# Fitting a minibinder to a tryptophan loop on a polynucleotide kinase

A tryptophan, with its broad, flat indole ring, sits in a loop of this target, a polynucleotide kinase sequence from Cytophagales. Here a 63-residue minibinder was varied against it, each variant built on the running best. Nothing was made or tested in a lab, so all structures and binding effects are predictions.

Target: MKTASYPIIFLDIDGVLCTQNQWKADVIAEDGYSEFNAKCIENLNRLIEQTKAKVILTSSRRINKTVDEFGAILKRRGFHGQIVGKINEKTELDSSSRSEEIVGWLERNGVPDKYVILDDDTRLAQLGESYLPHWVRTIYHRGLDEEALQRALQILND

Starting binder: NNFNLEDEEDDDLELMANDLEDEDLEELMEYAEEQWRYIRRVRGGSPRIARAMRIIRRVLRRR

Predicted complex (target, then binder):
Amino acid sequence: MKTASYPIIFLDIDGVLCTQNQWKADVIAEDGYSEFNAKCIENLNRLIEQTKAKVILTSSRRINKTVDEFGAILKRRGFHGQIVGKINEKTELDSSSRSEEIVGWLERNGVPDKYVILDDDTRLAQLGESYLPHWVRTIYHRGLDEEALQRALQILND
Amino acid sequence: NNFNLEDEEDDDLELMANDLEDEDLEELMEYAEEQWRYIRRVRGGSPRIARAMRIIRRVLRRR
């Protein structure tokens, strides 16, 4: 009995909640951190409200920020869910791929009965047959839009 | 800035370009031209950047 009793959202930020133009610096909100896409935040709240899922942060933005610190950033932008951890506790990025990090978490913690991966990185095609059906590939500039939300709901309600 | 036009797949780039507002699409084109001039100077050019520019220009023409 090592698996979570609630659905898990493996949540990236860039290309999921932050959809600003990649060729220039982010527009910064009043708290000194990047503005996020309000519609994507709303859709994340809708996903969580309907499924009771909880969040594991996968984003490189997790580096050197606690769950509470990043949680506060998200709450100021309208997030109502719960972050229960980060994909790992690394203090710097290394050569590990996002796929390796996610598979590593699943190996350490067990595969939850229900989970979804929200990420725009096409290299996640390397996840392998068992895990690929749980990936909702977002389109960077759209993020967690209505289409991605419906795919995530379908996965978590399966 | 980790955005790299040489790594963008054609379909993904076209989708993004079609979704961008006119002002943002013009900025993307300017960025692509800057990358093209740089790569031409240091590497003699890039077929992938040239293709990216053709895609962006095609979308611009349709506006």
């Amino acid at each position: 009995m090592k698996t979570a009793s609630y659905p898990i959202i493996f949540l990236d930020i860039d290309g999921v909640l932050c959809t600003q133009n990649q060729w220039k610096a982010d527009v910064i909100a009043e708290d000194g951190y990047s503005e996020f896409n309000a519609k994507c935040i709303e859709n994340l709240n809708r996903l969580i409200e309907q499924t009771k899922a909880k969040v594991i942060l996968t984003s490189s933005r997790r580096i050197n920020k606690t769950v509470d610190e990043f949680g506060a950033i998200l709450k100021r932008r309208g997030f109502h869910g719960q972050i229960v951890g980060k994909i790992n506790e690394k203090t710097e990025l290394d050569s590990s791929s996002r796929s390796e990090e996610i598979v590593g978490w699943l190996e350490r913690n067990g595969v939850p009965d229900k989970y979804v991966i929200l990420d725009d990185d096409t290299r996640l095609a390397q996840l392998g047959e068992s895990y690929l059906p749980h990936w909702v590939r977002t389109i960077y500039h759209r993020g967690l839009d209505e289409e991605a939300l419906q795919r995530a709901l379908q996965i978590l309600n399966d | 800035n980790n955005f790299n036009l040489e790594d963008e797949e054609d379909d993904d780039l076209e989708l993004m370009a079609n979704d961008l507002e006119d002002e943002d699409l013009e900025e993307l084109m300017e960025y692509a031209e800057e990358q093209w001039r740089y790569i031409r100077r240091v590497r003699g050019g890039s077929p992938r950047i040239a293709r990216a520019m053709r895609i962006i220009r095609r979308v611009l023409r349709r506006r």

In the starting model, binder residues Phe3, Met16, Leu20, Leu28 and Tyr31 gathered around the target's Trp23, while Asp24 and Glu27 met its neighbors Asn21 and Lys24. The binder's first helix laid Asp12, Leu15 and Asp19 along a second target patch: Arg137, Ile139, His141 and Arg142.

## 1. D19N + D24M

The D19N + D24M variant was predicted to underperform the running best. Binder Asp19 had formed a salt bridge with target Arg142, and Asp24 a hydrogen bond with target Asn21. Both replacements removed a carboxylate, a possible reason why no reliable pose emerged.

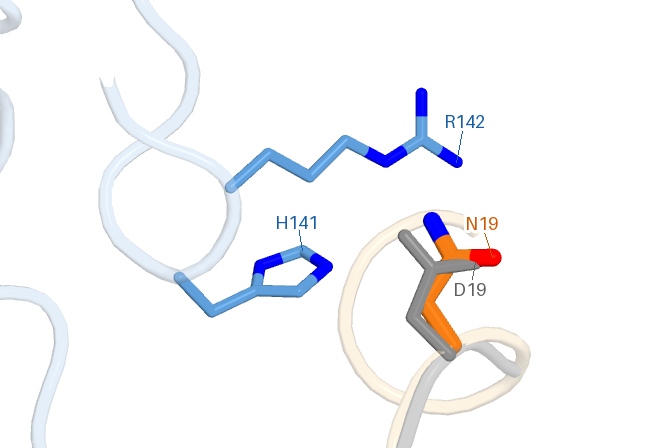
D19N overlaid on the earlier pose near target His141 and Arg142, with the old side chain gray, the new one orange and target residues blue. Here and below, any dashes link polar atoms that lie close in one sampled model; the text counts only contacts that most of the models share.

## 2. N1D + M16N + L28V

When N1D + M16N + L28V was introduced, predicted binding declined. Binder Met16 and Leu28 had both rested against target Trp23. Polar asparagine and short valine probably covered the ring less well, though the variant's placement was uncertain.

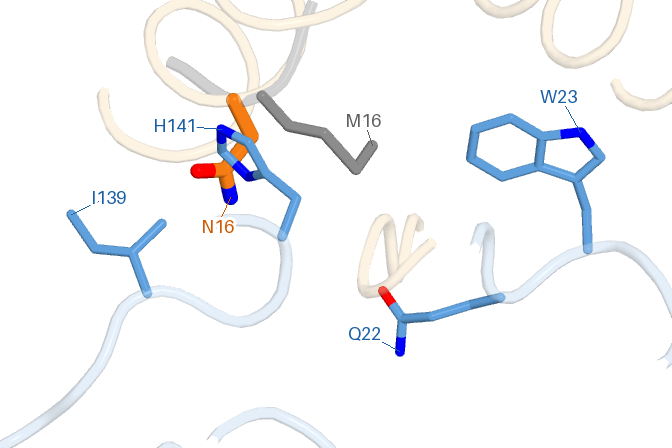
M16N overlaid on the earlier pose, beside target Trp23 and His141.

## 3. E9H + D19E + R40L

The modelled interface after E9H + D19E + R40L was plausibly more stable, and this became the running best. The binder shifted: its longer Glu19 paired with target Arg137 and lay against Ile139, leaving His141 and Arg142, while its Asp12 switched to target Arg123. Positions 9 and 40 made no steady contact, but the credit could not be divided.

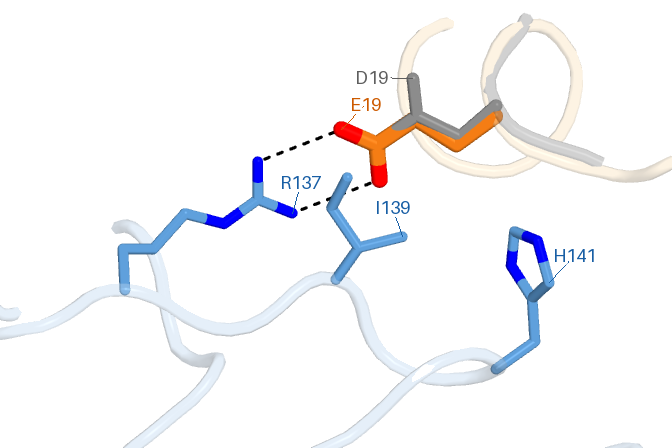
D19E with the old binder overlaid on the new pose, near target Arg137, Ile139 and His141.

## 4. F3Y + L20M + D24H + Y31F

Applied to this binder, F3Y + L20M + D24H + Y31F was predicted to be highly detrimental. The model could not place the variant confidently. Binder Phe3, Leu20 and Tyr31 had all lined target Trp23, so even conservative replacements may have spoiled the fit, as may losing Asp24's hydrogen bond.

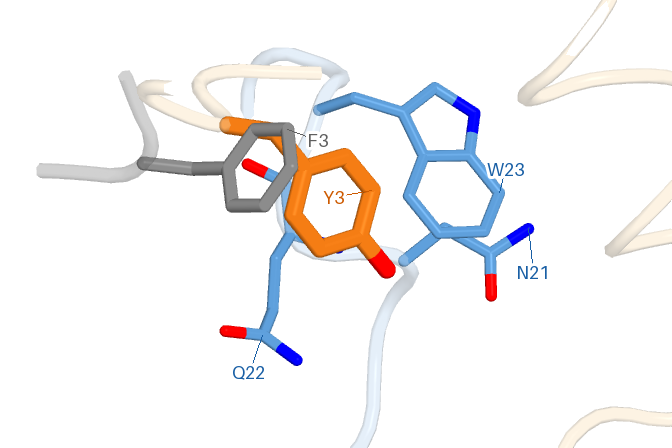
F3Y overlaid on the earlier pose, near target Asn21, Gln22 and Trp23.

## 5. F3Y + M16F + E19D

Compared with the running best, the binder carrying F3Y + M16F + E19D showed a large loss of predicted affinity. No dependable pose remained. Binder Met16 had only grazed target Gln22 and Trp23, but a rigid ring may have crowded them, and shortening Glu19 may have strained its bridge to target Arg137.

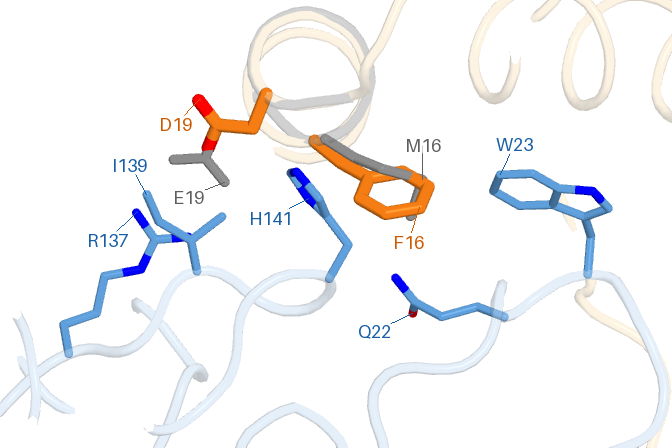
E19D and M16F overlaid on the earlier pose, near target Trp23, Arg137 and Ile139.

## 6. L20V + E27T + Y31H

For the L20V + E27T + Y31H variant, predicted affinity fell steeply. Binder Glu27 had hydrogen-bonded to target Trp23 and paired with Lys24, a salt bridge that threonine cannot make. The other replacements shrank side chains touching the indole, and the binding mode became unclear.

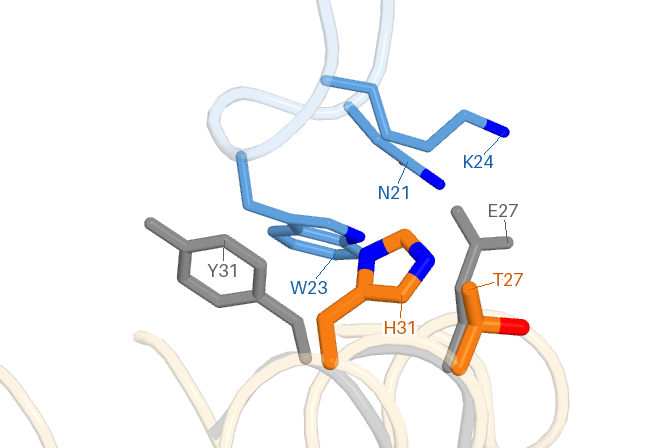
E27T and Y31H overlaid on the earlier pose, near target Trp23 and Lys24.

## 7. E19L + L28V

The E19L + L28V variant was predicted to bind far less well than the running best. Leucine at binder position 19 had no charge to offer target Arg137, and valine at 28 had less reach toward target Trp23. With no trustworthy pose, either could have been responsible.

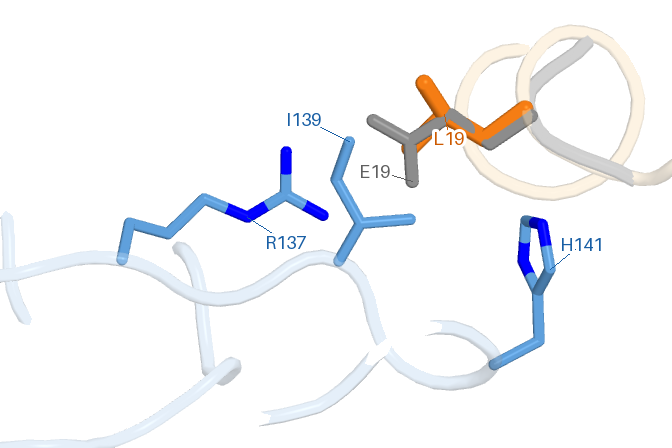
E19L overlaid on the earlier pose, near target Arg137 and Ile139.

## 8. M16T + E27D

With M16T + E27D introduced, predicted binding weakened. Aspartate kept the charge of binder Glu27 but was a carbon shorter, perhaps too short for target Trp23 and Lys24. Position 16 also shrank, and the pose was too uncertain to separate the effects.

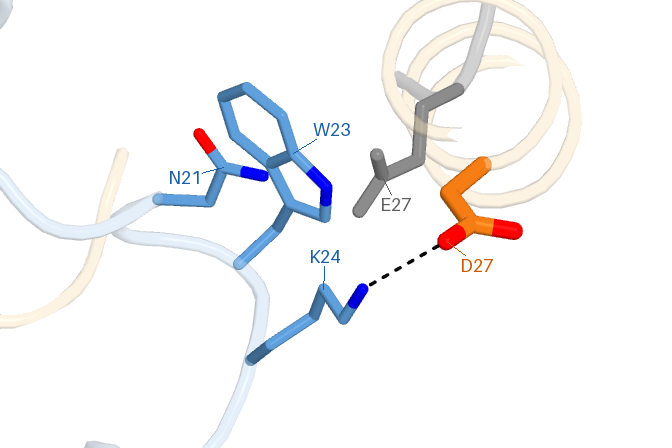
E27D beside target Asn21, Trp23 and Lys24.

## 9. N1R + D12Y + E19M + L20I

After N1R + D12Y + E19M + L20I, the modelled interface was plausibly much less stable. Binder Asp12 and Glu19 had paired with target Arg123 and Arg137, and Asn1 had bonded to the backbone of target Gln22. Removing acids while adding arginine probably suited this basic surface poorly, and no convincing pose was found.

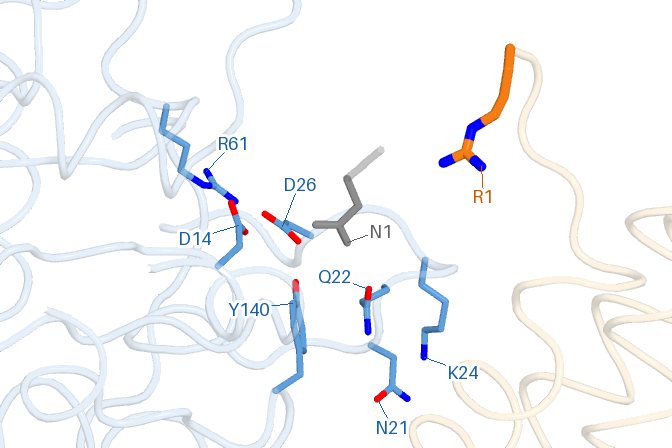
N1R overlaid on the earlier pose, near target Gln22, Lys24 and Asp26.

## 10. A52K + M53R

A52K + M53R was predicted to be beneficial, and both replacements were carried forward. Neither position, in the binder's third helix, steadily touched the target before or after, so any effect was presumably indirect. The first helix resettled: Asp12 returned to target Arg137, Leu15 lay on target Ile139 and His141, and Glu19 was back with target His141 and Arg142.

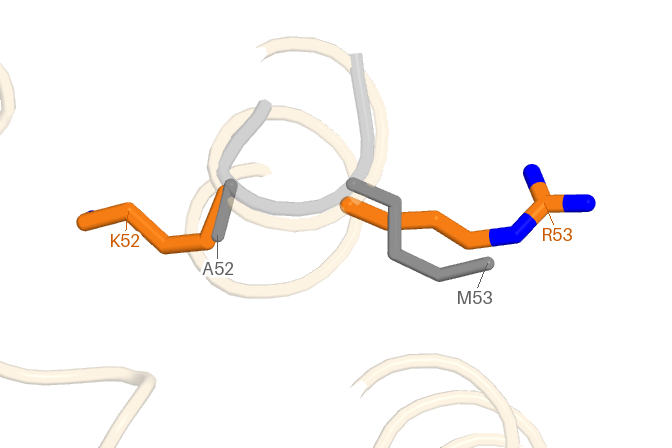
A52K and M53R with the old binder overlaid on the new pose, with no target residue close enough to draw.

## 11. L15Y + Y31F

The binder carrying L15Y + Y31F showed a sharp drop in predicted affinity. Its Tyr15 kept leucine's contacts with target Ile139, His141 and Arg142 and added a hydrogen bond to Arg142, while its Phe31 still touched target Trp23. The contacts did not explain the loss.

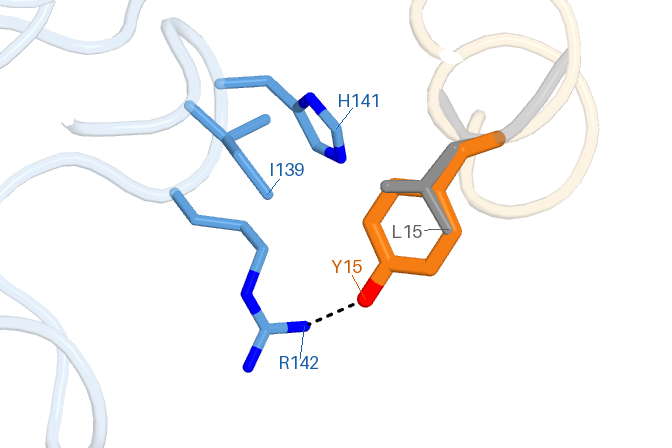
L15Y against target Ile139, His141 and Arg142.

## 12. F3L + L20F

For F3L + L20F, computed affinity fell far below the running best. Binder Phe3 had rested on target Gln22 and Trp23, and Leu20 on Trp23. The exchange left no credible pose, suggesting that shape at each position mattered beyond overall hydrophobicity.

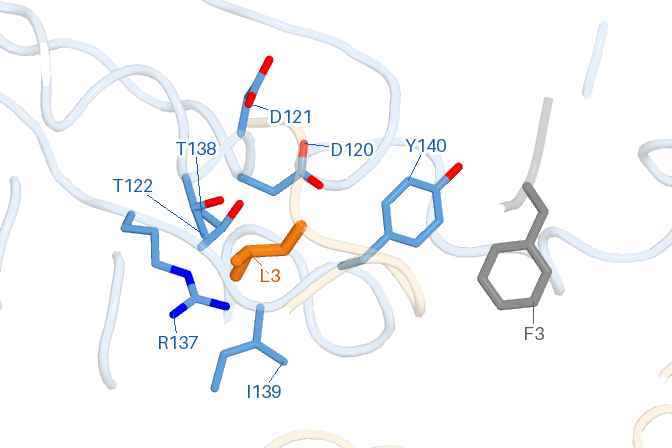
F3L overlaid on the earlier pose, with target Thr122, Arg137, Ile139 and Tyr140.

## 13. D12S + L15Y

The D12S + L15Y variant was predicted to underperform the running best by a wide margin. Binder Ser12 only brushed target Arg137, where aspartate had formed a salt bridge, and Tyr15 kept target Ile139 but lost His141 and Arg142. Tyrosine had now appeared in two steep declines, hinting that leucine fitted better, though it was never tried alone.

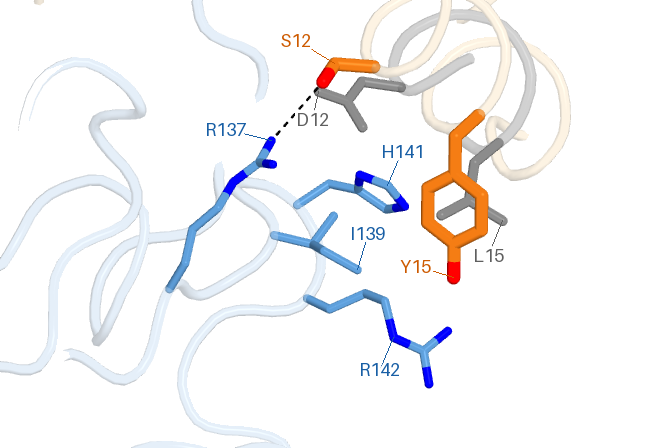
L15Y and D12S near target Arg137, Ile139, His141 and Arg142.

## 14. F3P + L15E + E19D + L28F

When F3P + L15E + E19D + L28F went in, predicted binding declined heavily. Binder Leu15's nonpolar contact with target Ile139 was traded for a charge, and positions 3 and 28 were reshaped beside target Trp23. Both patches were probably disturbed, and the binder could not be placed reliably.

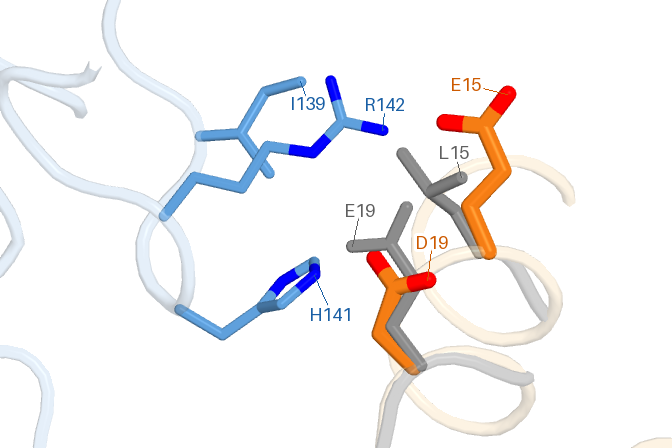
L15E and E19D overlaid on the earlier pose, near target Ile139, His141 and Arg142.

## 15. E8Y + E34R

The modelled interface after E8Y + E34R was plausibly more stable, making this the running best. Binder Tyr8 skimmed target Gln22, as glutamate had, and also Tyr140, while position 34 stayed out of steady contact. Binder His9 now met target Thr122 and Asp12 met target Ile139, so a snugger fit may have helped.

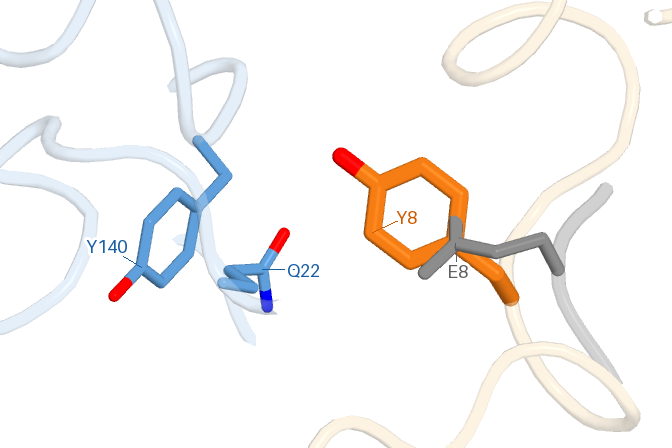
E8Y near target Gln22 and Tyr140.

## 16. N1S + V42T + I49L + I55R

N1S + V42T + I49L + I55R was predicted to benefit binding, and all four replacements were kept. Binder Ser1 gave up asparagine's hydrogen bond to the backbone of target Lys24 and merely grazed Gln22. The others, in the second and third helices, made no steady target contact, leaving the gain unexplained.

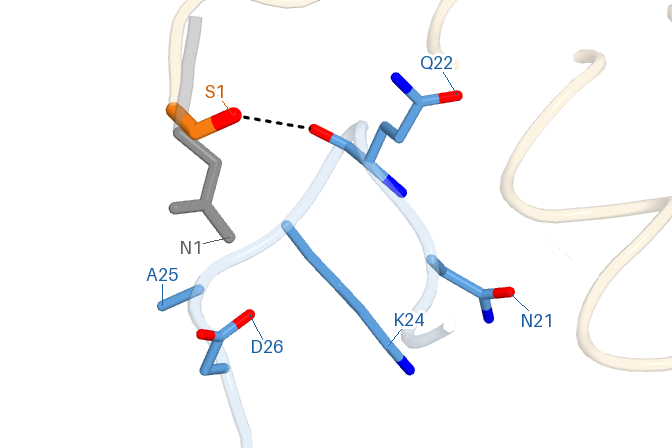
N1S near target Gln22 and Lys24.

## 17. E19H + D24M

Relative to the running best, E19H + D24M brought a large loss of predicted affinity. Binder Glu19 had bonded to target His141 and Arg142, and Asp24 to target Asn21. As in the first variant, removing both acids left the pose unresolved, consistent with a need for at least one.

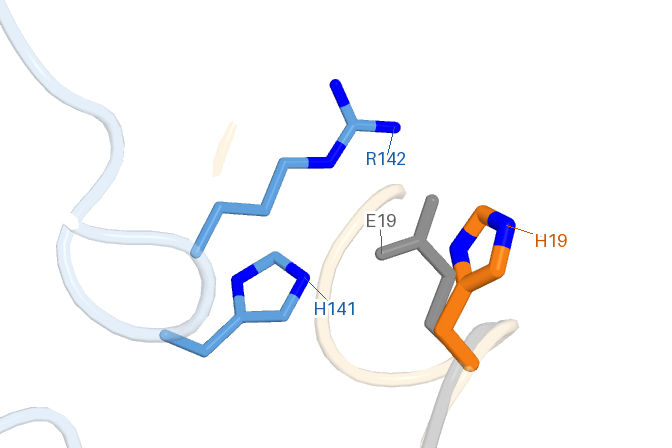
E19H overlaid on the earlier pose, near target His141 and Arg142.

## 18. F3M + L28D

For the F3M + L28D variant, predicted affinity plunged. Binder Phe3 and Leu28 had both pressed on target Trp23. Swapping a ring for a flexible chain and putting a charge beside the indole probably loosened that cluster, though no firm pose showed how.

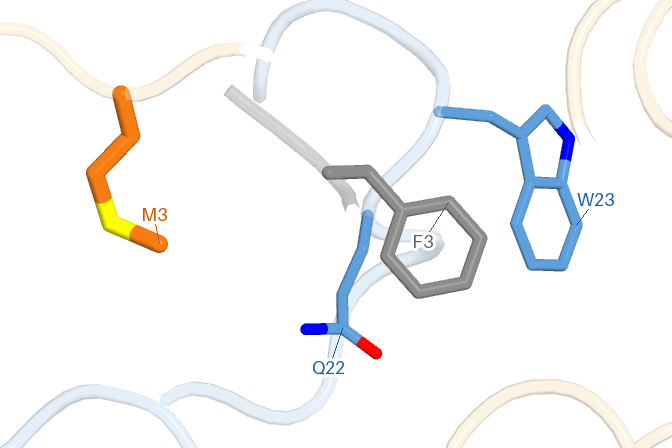
F3M overlaid on the earlier pose, beside target Gln22 and Trp23.

## 19. S1G + E19D + L20V

The S1G + E19D + L20V variant was predicted to fall well short of the running best. Binder Asp19 preserved glutamate's contacts with target His141 and Arg142, and Gly1 lost only a glancing touch. Val20, however, left target Trp23 and just brushed Asn21. That made it the likeliest cause, and a new hydrogen bond from binder Tyr8 to target Gln22 did not compensate.

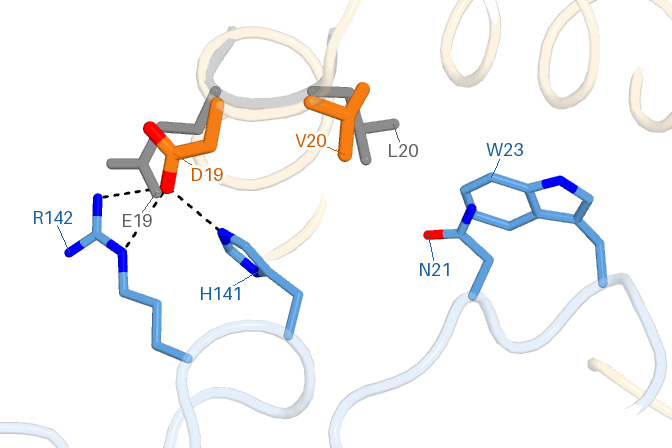
E19D and L20V near target Asn21, Trp23, His141 and Arg142.

## What this target wants from a binder

The overall best was variant 16, which also carried the replacements of variants 3, 10 and 15. It had a confidently modelled interface and was predicted to bind far better than the start.

Final binder: SNFNLEDYHDDDLELMANELEDEDLEELMEYAERQWRYILRTRGGSPRLARKRRRIRRVLRRR

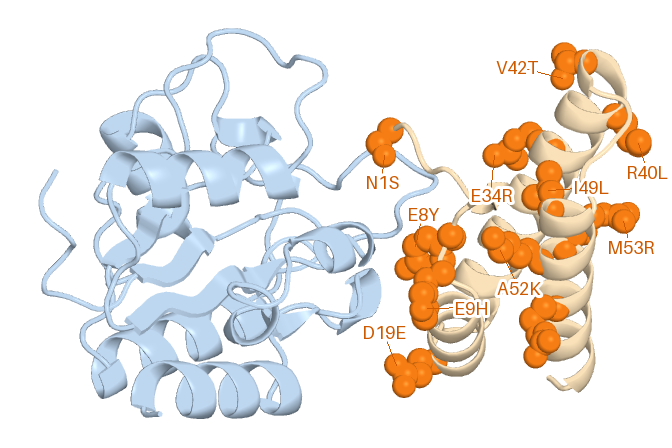
The final complex, with the target pale blue, the binder pale orange and side chains that differ from the start as orange spheres.

The predictions favored surrounding target Trp23 with well-fitted, largely nonpolar side chains: binder Phe3, Met16, Leu20, Leu28 and Tyr31. At the second patch, they favored binder Leu15 against target Ile139, His141 and Arg142, with binder His9 nearby on target Thr122.

They also favored acids facing the target's polar and basic groups: binder Asp12 at Arg137, Glu19 at His141 and Arg142, Asp24 at Asn21, and Glu27 at Lys24. Aspartate at position 19 could make the same contacts, but every improved design carried glutamate.

The predictions argued against neutralizing those acids, enlarging Leu15, or shortening or reshaping the side chains around the tryptophan. Gains came mostly with replacements at the edge of the interface or away from it. Because replacements always came in groups, each single-position preference remains an inference.